The target was Rpo8, a subunit of the DNA-directed RNA polymerase of the archaeal order Desulfurococcales. The site consisted mainly of beta strands and adjoining loops.

Target sequence: MELREGLIRDSGLVEKIEKSRIPKVLLISFRGNVVNVKMDLLRDLLVFNEGDKVEFVLSREMPQYVEGRDFLGWGYVVSKKRESVKSNAGEVAEVDKLLVSLWGYLFVIESKEKISDLFEVMDKVYVKISKEGS

Starting minibinder, 69 residues: NFENMTLEEILEELEEMIEDYKNGSPGDEEAFEAIALPFANALQQAPPEYEEEIRELFEKFKKWVEENQ

Here is the predicted structure of the unmutated complex.
């Protein structure tokens, strides 16, 4: 896990892959160590399965990747926000959200960490998703 | 769809969306995203030589939002 200006790198599980309302588009839920990501992805670009352990990277700089094995795409940060959320115990916690558009396909990235501080709206960013250890 | 549009057509369309935002409910999170998404699409679909002017228009929009909060 690495969080710094212009970079989110996290590991976790592909928790769920579902059909979306849009033909050939899947809705994927990733549960990481520090971020959760819900993403729209074309079925033909899918390089992982439900239950796989993967690394998720959001970066202003183009990361190294392996064509054919890794998913790599680019797009733009379109929204960032910080929300206060009340727990069942009444405690207030902040949740940061980033919305990224890759050719119109949306990635919602959320965390209790201050990830909205790491990017600006309309930053060009790369998204990489790669399987960890086989 | 910005892929086959001239720069002037792109800017005119984006400016029209900005004017609709200003006349609607400024500051609404959902309304801001409705402007940011077309800008992202324009940057992604348009020729790279248009990027600076598209970004300049977006910065003017951001400044307006900050001043009218």

The binder's second helix lay across the target's W74, Y76, V78, S79 and W103, and joined the third helix in covering the target's V121 and M122. All structures and outcomes here were computed, not measured, by predicting each complex and scoring its interface. Mutated positions always refer to the binder.

## Design 1: positions 33, 44 and 58

E to Q at position 33, Q to R at position 44 and F to E at position 58 scored far below the starting sequence. No reliable binding mode emerged. Binder Q44 had hydrogen-bonded to the target backbone at W74 and W103, where arginine may have been too long, and glutamate at 58 introduced charge opposite the target's nonpolar V121 and M122.

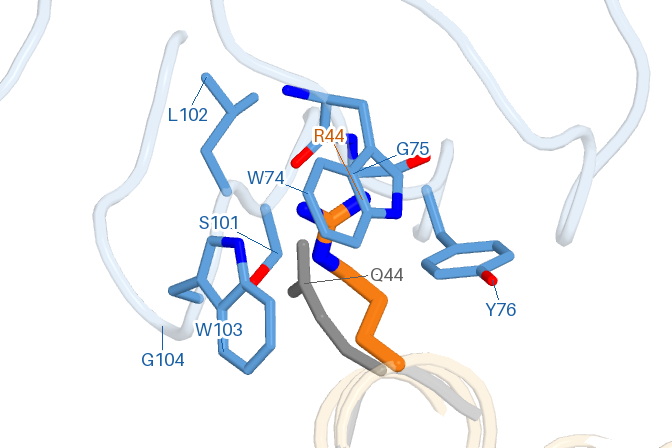
Q (gray) to R (orange) at position 44, overlaid on the parent pose, with target residues including W74, Y76 and W103 in blue. Dashes in these pictures mark polar contacts in a single prediction; the discussion ignores those that don't recur across predictions.

## Design 2: positions 43 and 44

With L to W at position 43 and Q to F at position 44, predicted affinity decreased sharply. The binder's placement became uncertain. Tryptophan may have crowded the target's Y76 and M122, where leucine had fitted, and phenylalanine could not replace glutamine's hydrogen bonds.

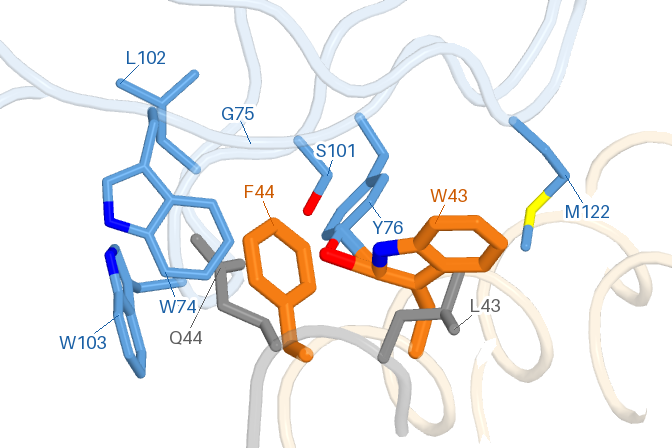
L to W at position 43 and Q to F at position 44, with target Y76, W103 and M122.

## Design 3: positions 29, 44 and 58

E to D at position 29, Q to E at position 44 and F to L at position 58 were far inferior by the score. E44 kept the hydrogen bond to the target's W103 backbone but lost that to W74, plausibly because a carboxylate lacks the amide's donor. The smaller L58 no longer reached target V121, and D29 gave up a marginal contact with target K81.

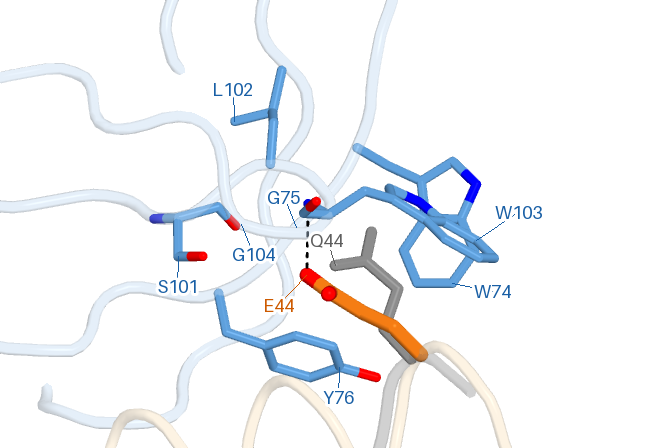
Q to E at position 44, with target W74, Y76 and W103.

## Design 4: positions 33 and 36

Pairing E to Q at position 33 with A to D at position 36 scored far below the parent sequence. The model could not place the binder with confidence. Binder A36 had rested against target V78, a hydrophobic neighbor probably ill suited to aspartate.

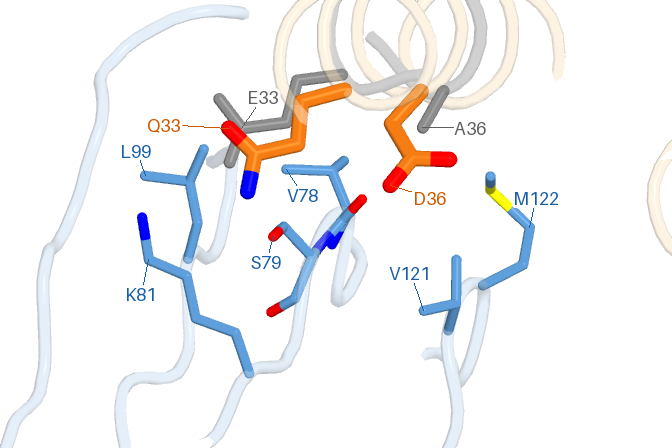
E to Q at position 33 and A to D at position 36, overlaid on the parent pose near target V78 and S79.

## Design 5: positions 33 and 43

After E to V at position 33 and L to K at position 43, predicted affinity decreased. Valine lost the hydrogen bond to target S79 and only grazed the surface. Lysine still lay against target Y76 and M122, but binder F39 and R55 both lost their contacts with M122.

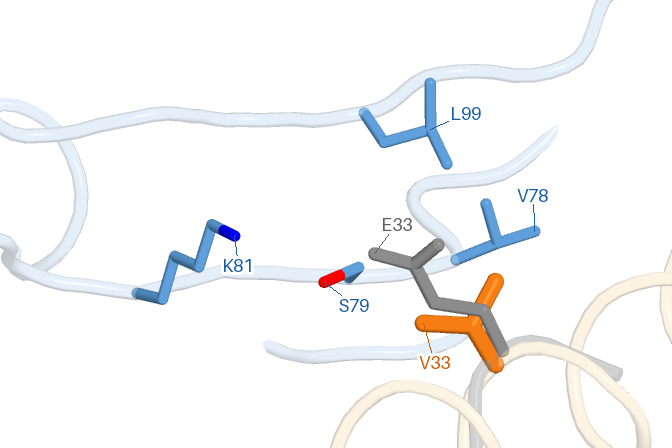
E to V at position 33, with target V78, S79 and L99.

## Design 6: positions 37 and 44

L to I at position 37 with Q to N at position 44 scored above the start and became the parent sequence. Isoleucine retained contact with target V78 and also reached L106. The shorter N44 stopped packing against target W74 but preserved the backbone hydrogen bonds to W74 and W103, while binder N41 gained one to the target's G104 backbone. The helix may have seated better, though neither mutation was tested alone.

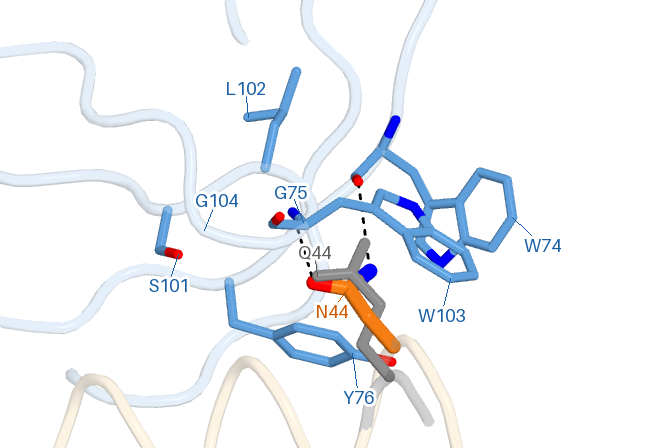
Q to N at position 44, with target W74, W103 and G104.

## Design 7: positions 36, 43 and 55

A to G at position 36, L to I at position 43 and R to H at position 55 greatly decreased predicted affinity. No dependable complex was predicted. Glycine removed the methyl group facing target V78, both it and isoleucine may have weakened the helix, and histidine was probably too short for arginine's hydrogen bond to the target's M122 backbone.

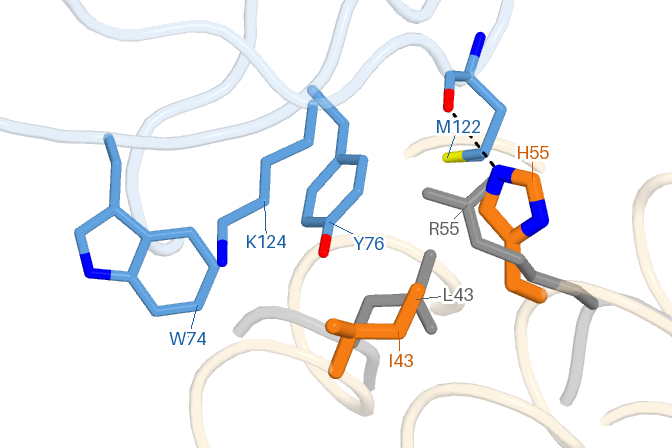
L to I at position 43 and R to H at position 55, with target Y76 and M122.

## Design 8: positions 32 and 45

The design with F to L at position 32 and Q to K at position 45 was inferior by the score. Lysine packed against target W103 as glutamine had. Leucine lost the ring's contact with target V121 and merely brushed V78, making it the likelier cause.

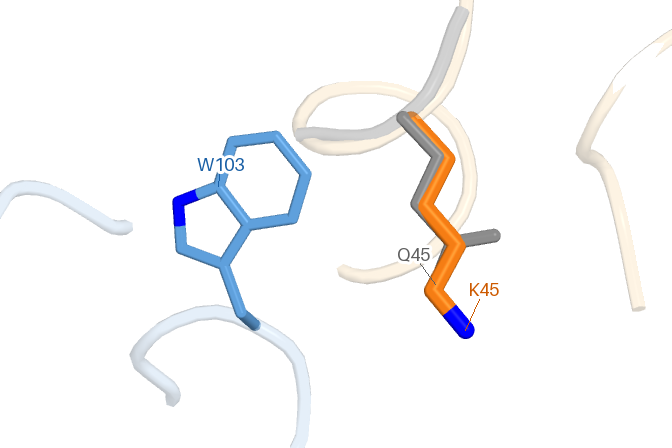
Q to K at position 45, with target W103.

## Design 9: positions 33, 40 and 44

E to S at position 33, A to Q at position 40 and N to L at position 44 scored far below the parent sequence. The binding geometry was unresolved. Leucine could not supply asparagine's hydrogen bonds, and glutamine may have lacked room where alanine had met target Y76.

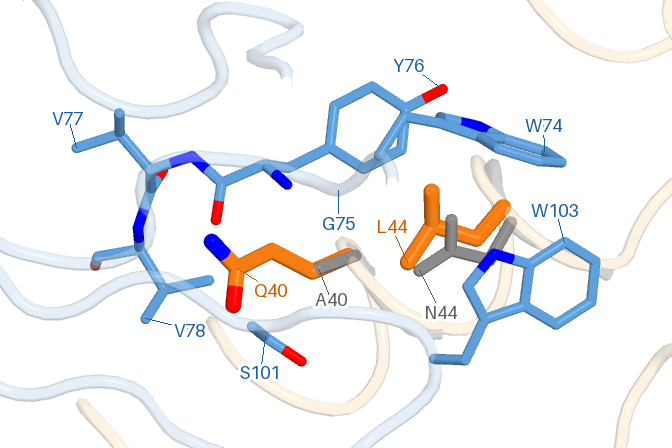
A to Q at position 40 and N to L at position 44, overlaid on the parent pose near target Y76 and W103.

## Design 10: positions 55 and 58

With R to K at position 55 and F to M at position 58, predicted affinity decreased steeply. Lysine kept the charge but lost the hydrogen bond to the target's M122 backbone. Methionine still touched M122 but not the adjacent V121. Conserving charge and hydrophobicity was apparently not enough.

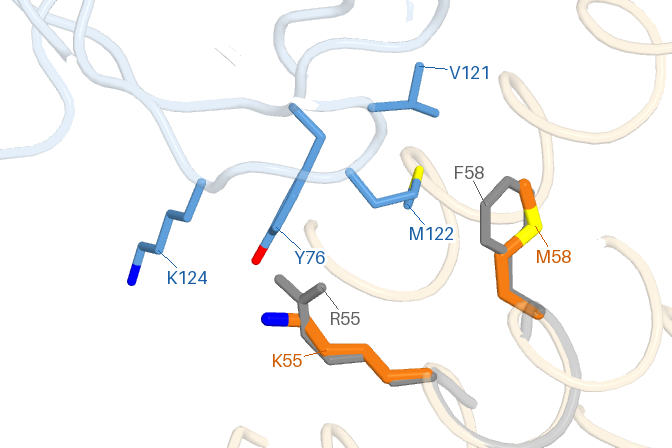
R to K at position 55 and F to M at position 58, with target V121 and M122.

## Design 11: positions 3, 25 and 62

E to A at position 3, S to G at position 25 and K to Y at position 62 proved superior by the score, and all were carried into the parent sequence. On the third helix, Y62 packed against target V121, where lysine had made no lasting contact. That was the likeliest benefit, although the other mutations, both in loops off the interface, may have contributed.

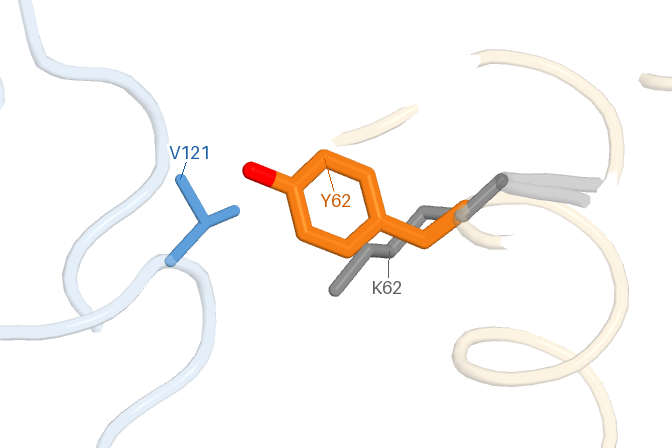
K to Y at position 62, with target V121.

## Design 12: positions 29, 39 and 41

Combining E to Q at position 29, F to L at position 39 and N to M at position 41 scored far below the new parent sequence. Q29 exchanged packing against target K81 for a hydrogen bond to S79, L39 lost target M122, and M41 traded the hydrogen bond to target G104 for packing. Binder F32, A36 and L43 also lost contacts, suggesting that the helix had shifted.

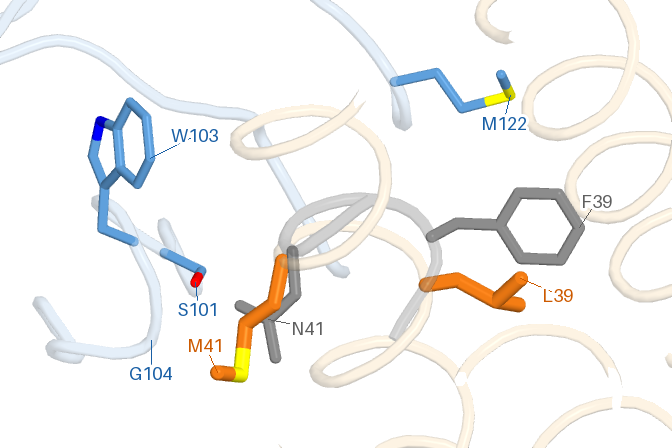
F to L at position 39 and N to M at position 41, with target W103, G104 and M122.

## Design 13: positions 40 and 44

A to G at position 40 with N to P at position 44 was far inferior by the score. No convincing bound arrangement was found. Both new residues tend to destabilize helices, and they removed the side chains that had met target Y76 and bonded to the W103 backbone.

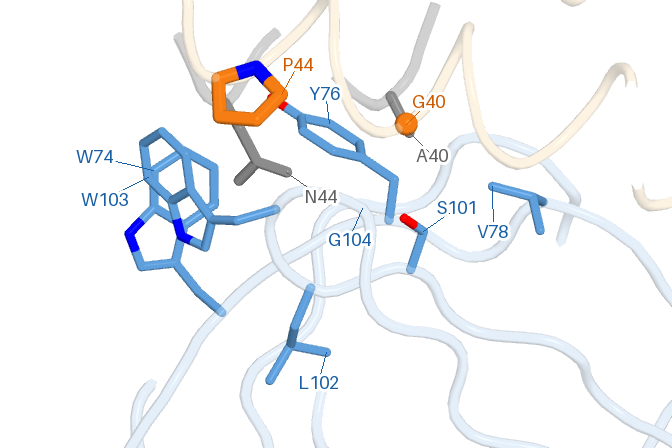
A to G at position 40 and N to P at position 44, with target Y76 and W103.

## Design 14: positions 37 and 44

I to F at position 37 and N to H at position 44 brought a large decrease in predicted affinity. Yet F37 additionally reached target S101 and L106, H44 added contacts with target W74 and W103, and binder E33 formed a salt bridge with target K81. Meanwhile, binder E33, N41 and Q45 lost target L99, G104 and W103, respectively. The rings may have displaced the helix, but the contacts did not fully explain the drop.

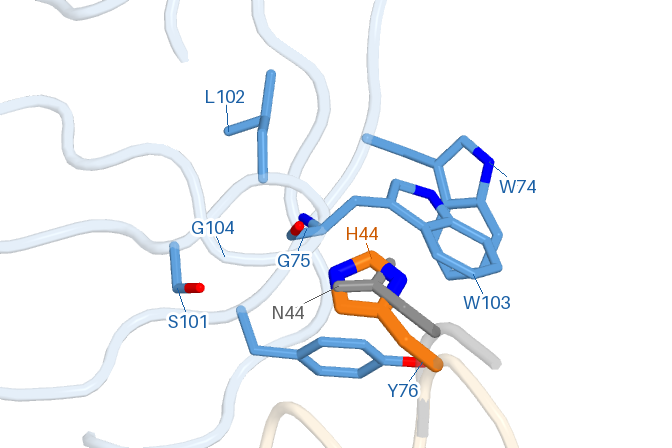
N to H at position 44, with target W74, Y76 and W103.

## Design 15: positions 29 and 32

E to R at position 29 and F to Y at position 32 scored about level with the parent sequence, which was retained. R29 hydrogen-bonded to target S79 and the K80 backbone, and Y32 to the target's V78 backbone. These gains were perhaps offset by arginine's proximity to the target's positive K81 and by lost hydrophobic contacts at binder positions 32, 37 and 39.

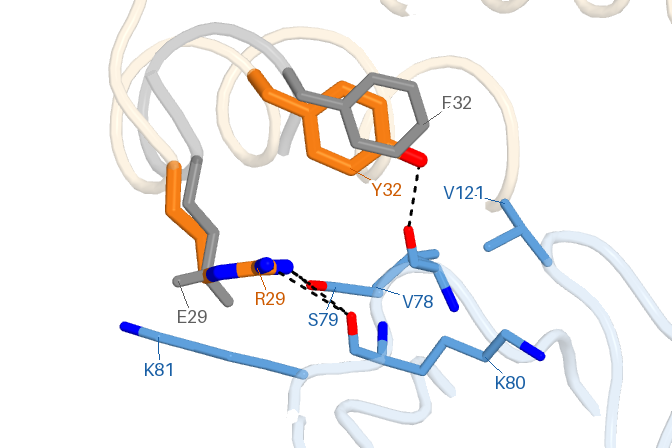
E to R at position 29 and F to Y at position 32, with target V78, S79 and K81.

## Design 16: positions 40 and 62

A to H at position 40 and Y to L at position 62 scored far below the parent sequence. The predicted placement was unreliable. Histidine was probably too bulky beside target Y76, and leucine removed a ring that had covered target V121.

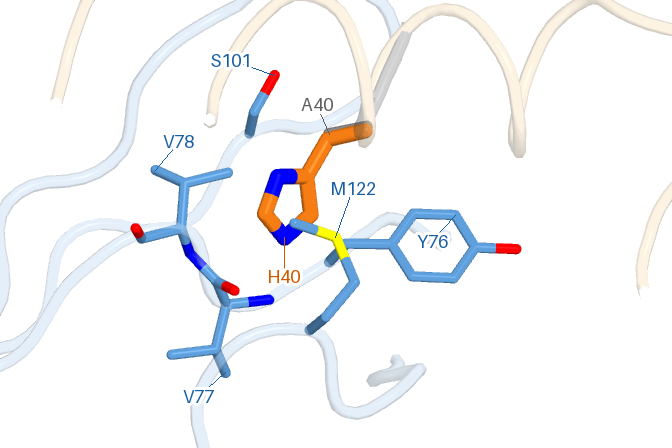
A to H at position 40, overlaid on the parent pose near target Y76 and V78.

## What the predictions favored

Design 11 was the best overall, carrying I37 and N44 from design 6 along with A3, G25 and Y62.

Final sequence: NFANMTLEEILEELEEMIEDYKNGGPGDEEAFEAIAIPFANALNQAPPEYEEEIRELFEKFYKWVEENQ

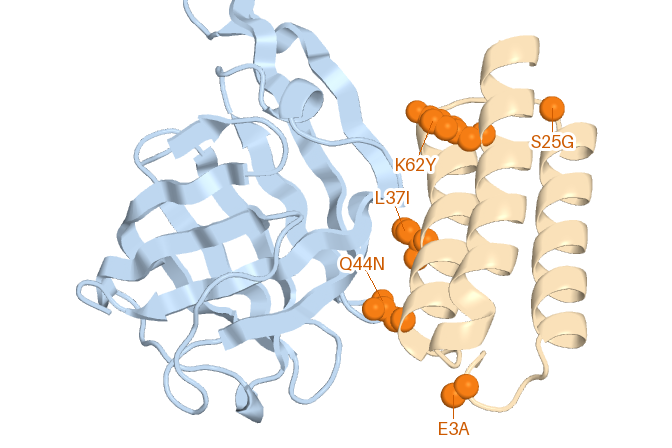
The final complex, with the target pale blue, the binder pale orange and side chains differing from the start as orange spheres.

Because mutations always came in groups, preferences at single positions remained inferences. The predictions favored aromatic binder residues at 32, 39, 58 and 62 around the target's V121 and M122. Against target Y76 and V78, they favored alanine at 36 and 40 and aliphatic side chains at 37 and 43. The preferred polar anchors were binder E33 to target S79, binder R55 to the target's M122 backbone, and neutral amides at 41 and 44, asparagine in the best design, to the target backbone at G104 and W103.

The predictions argued against bulk or charge at 36 and 40, glycine or proline in the second helix, loss of the aromatic rings, and shorter side chains at 55. Every design without an amide at position 44 scored far below its parent sequence.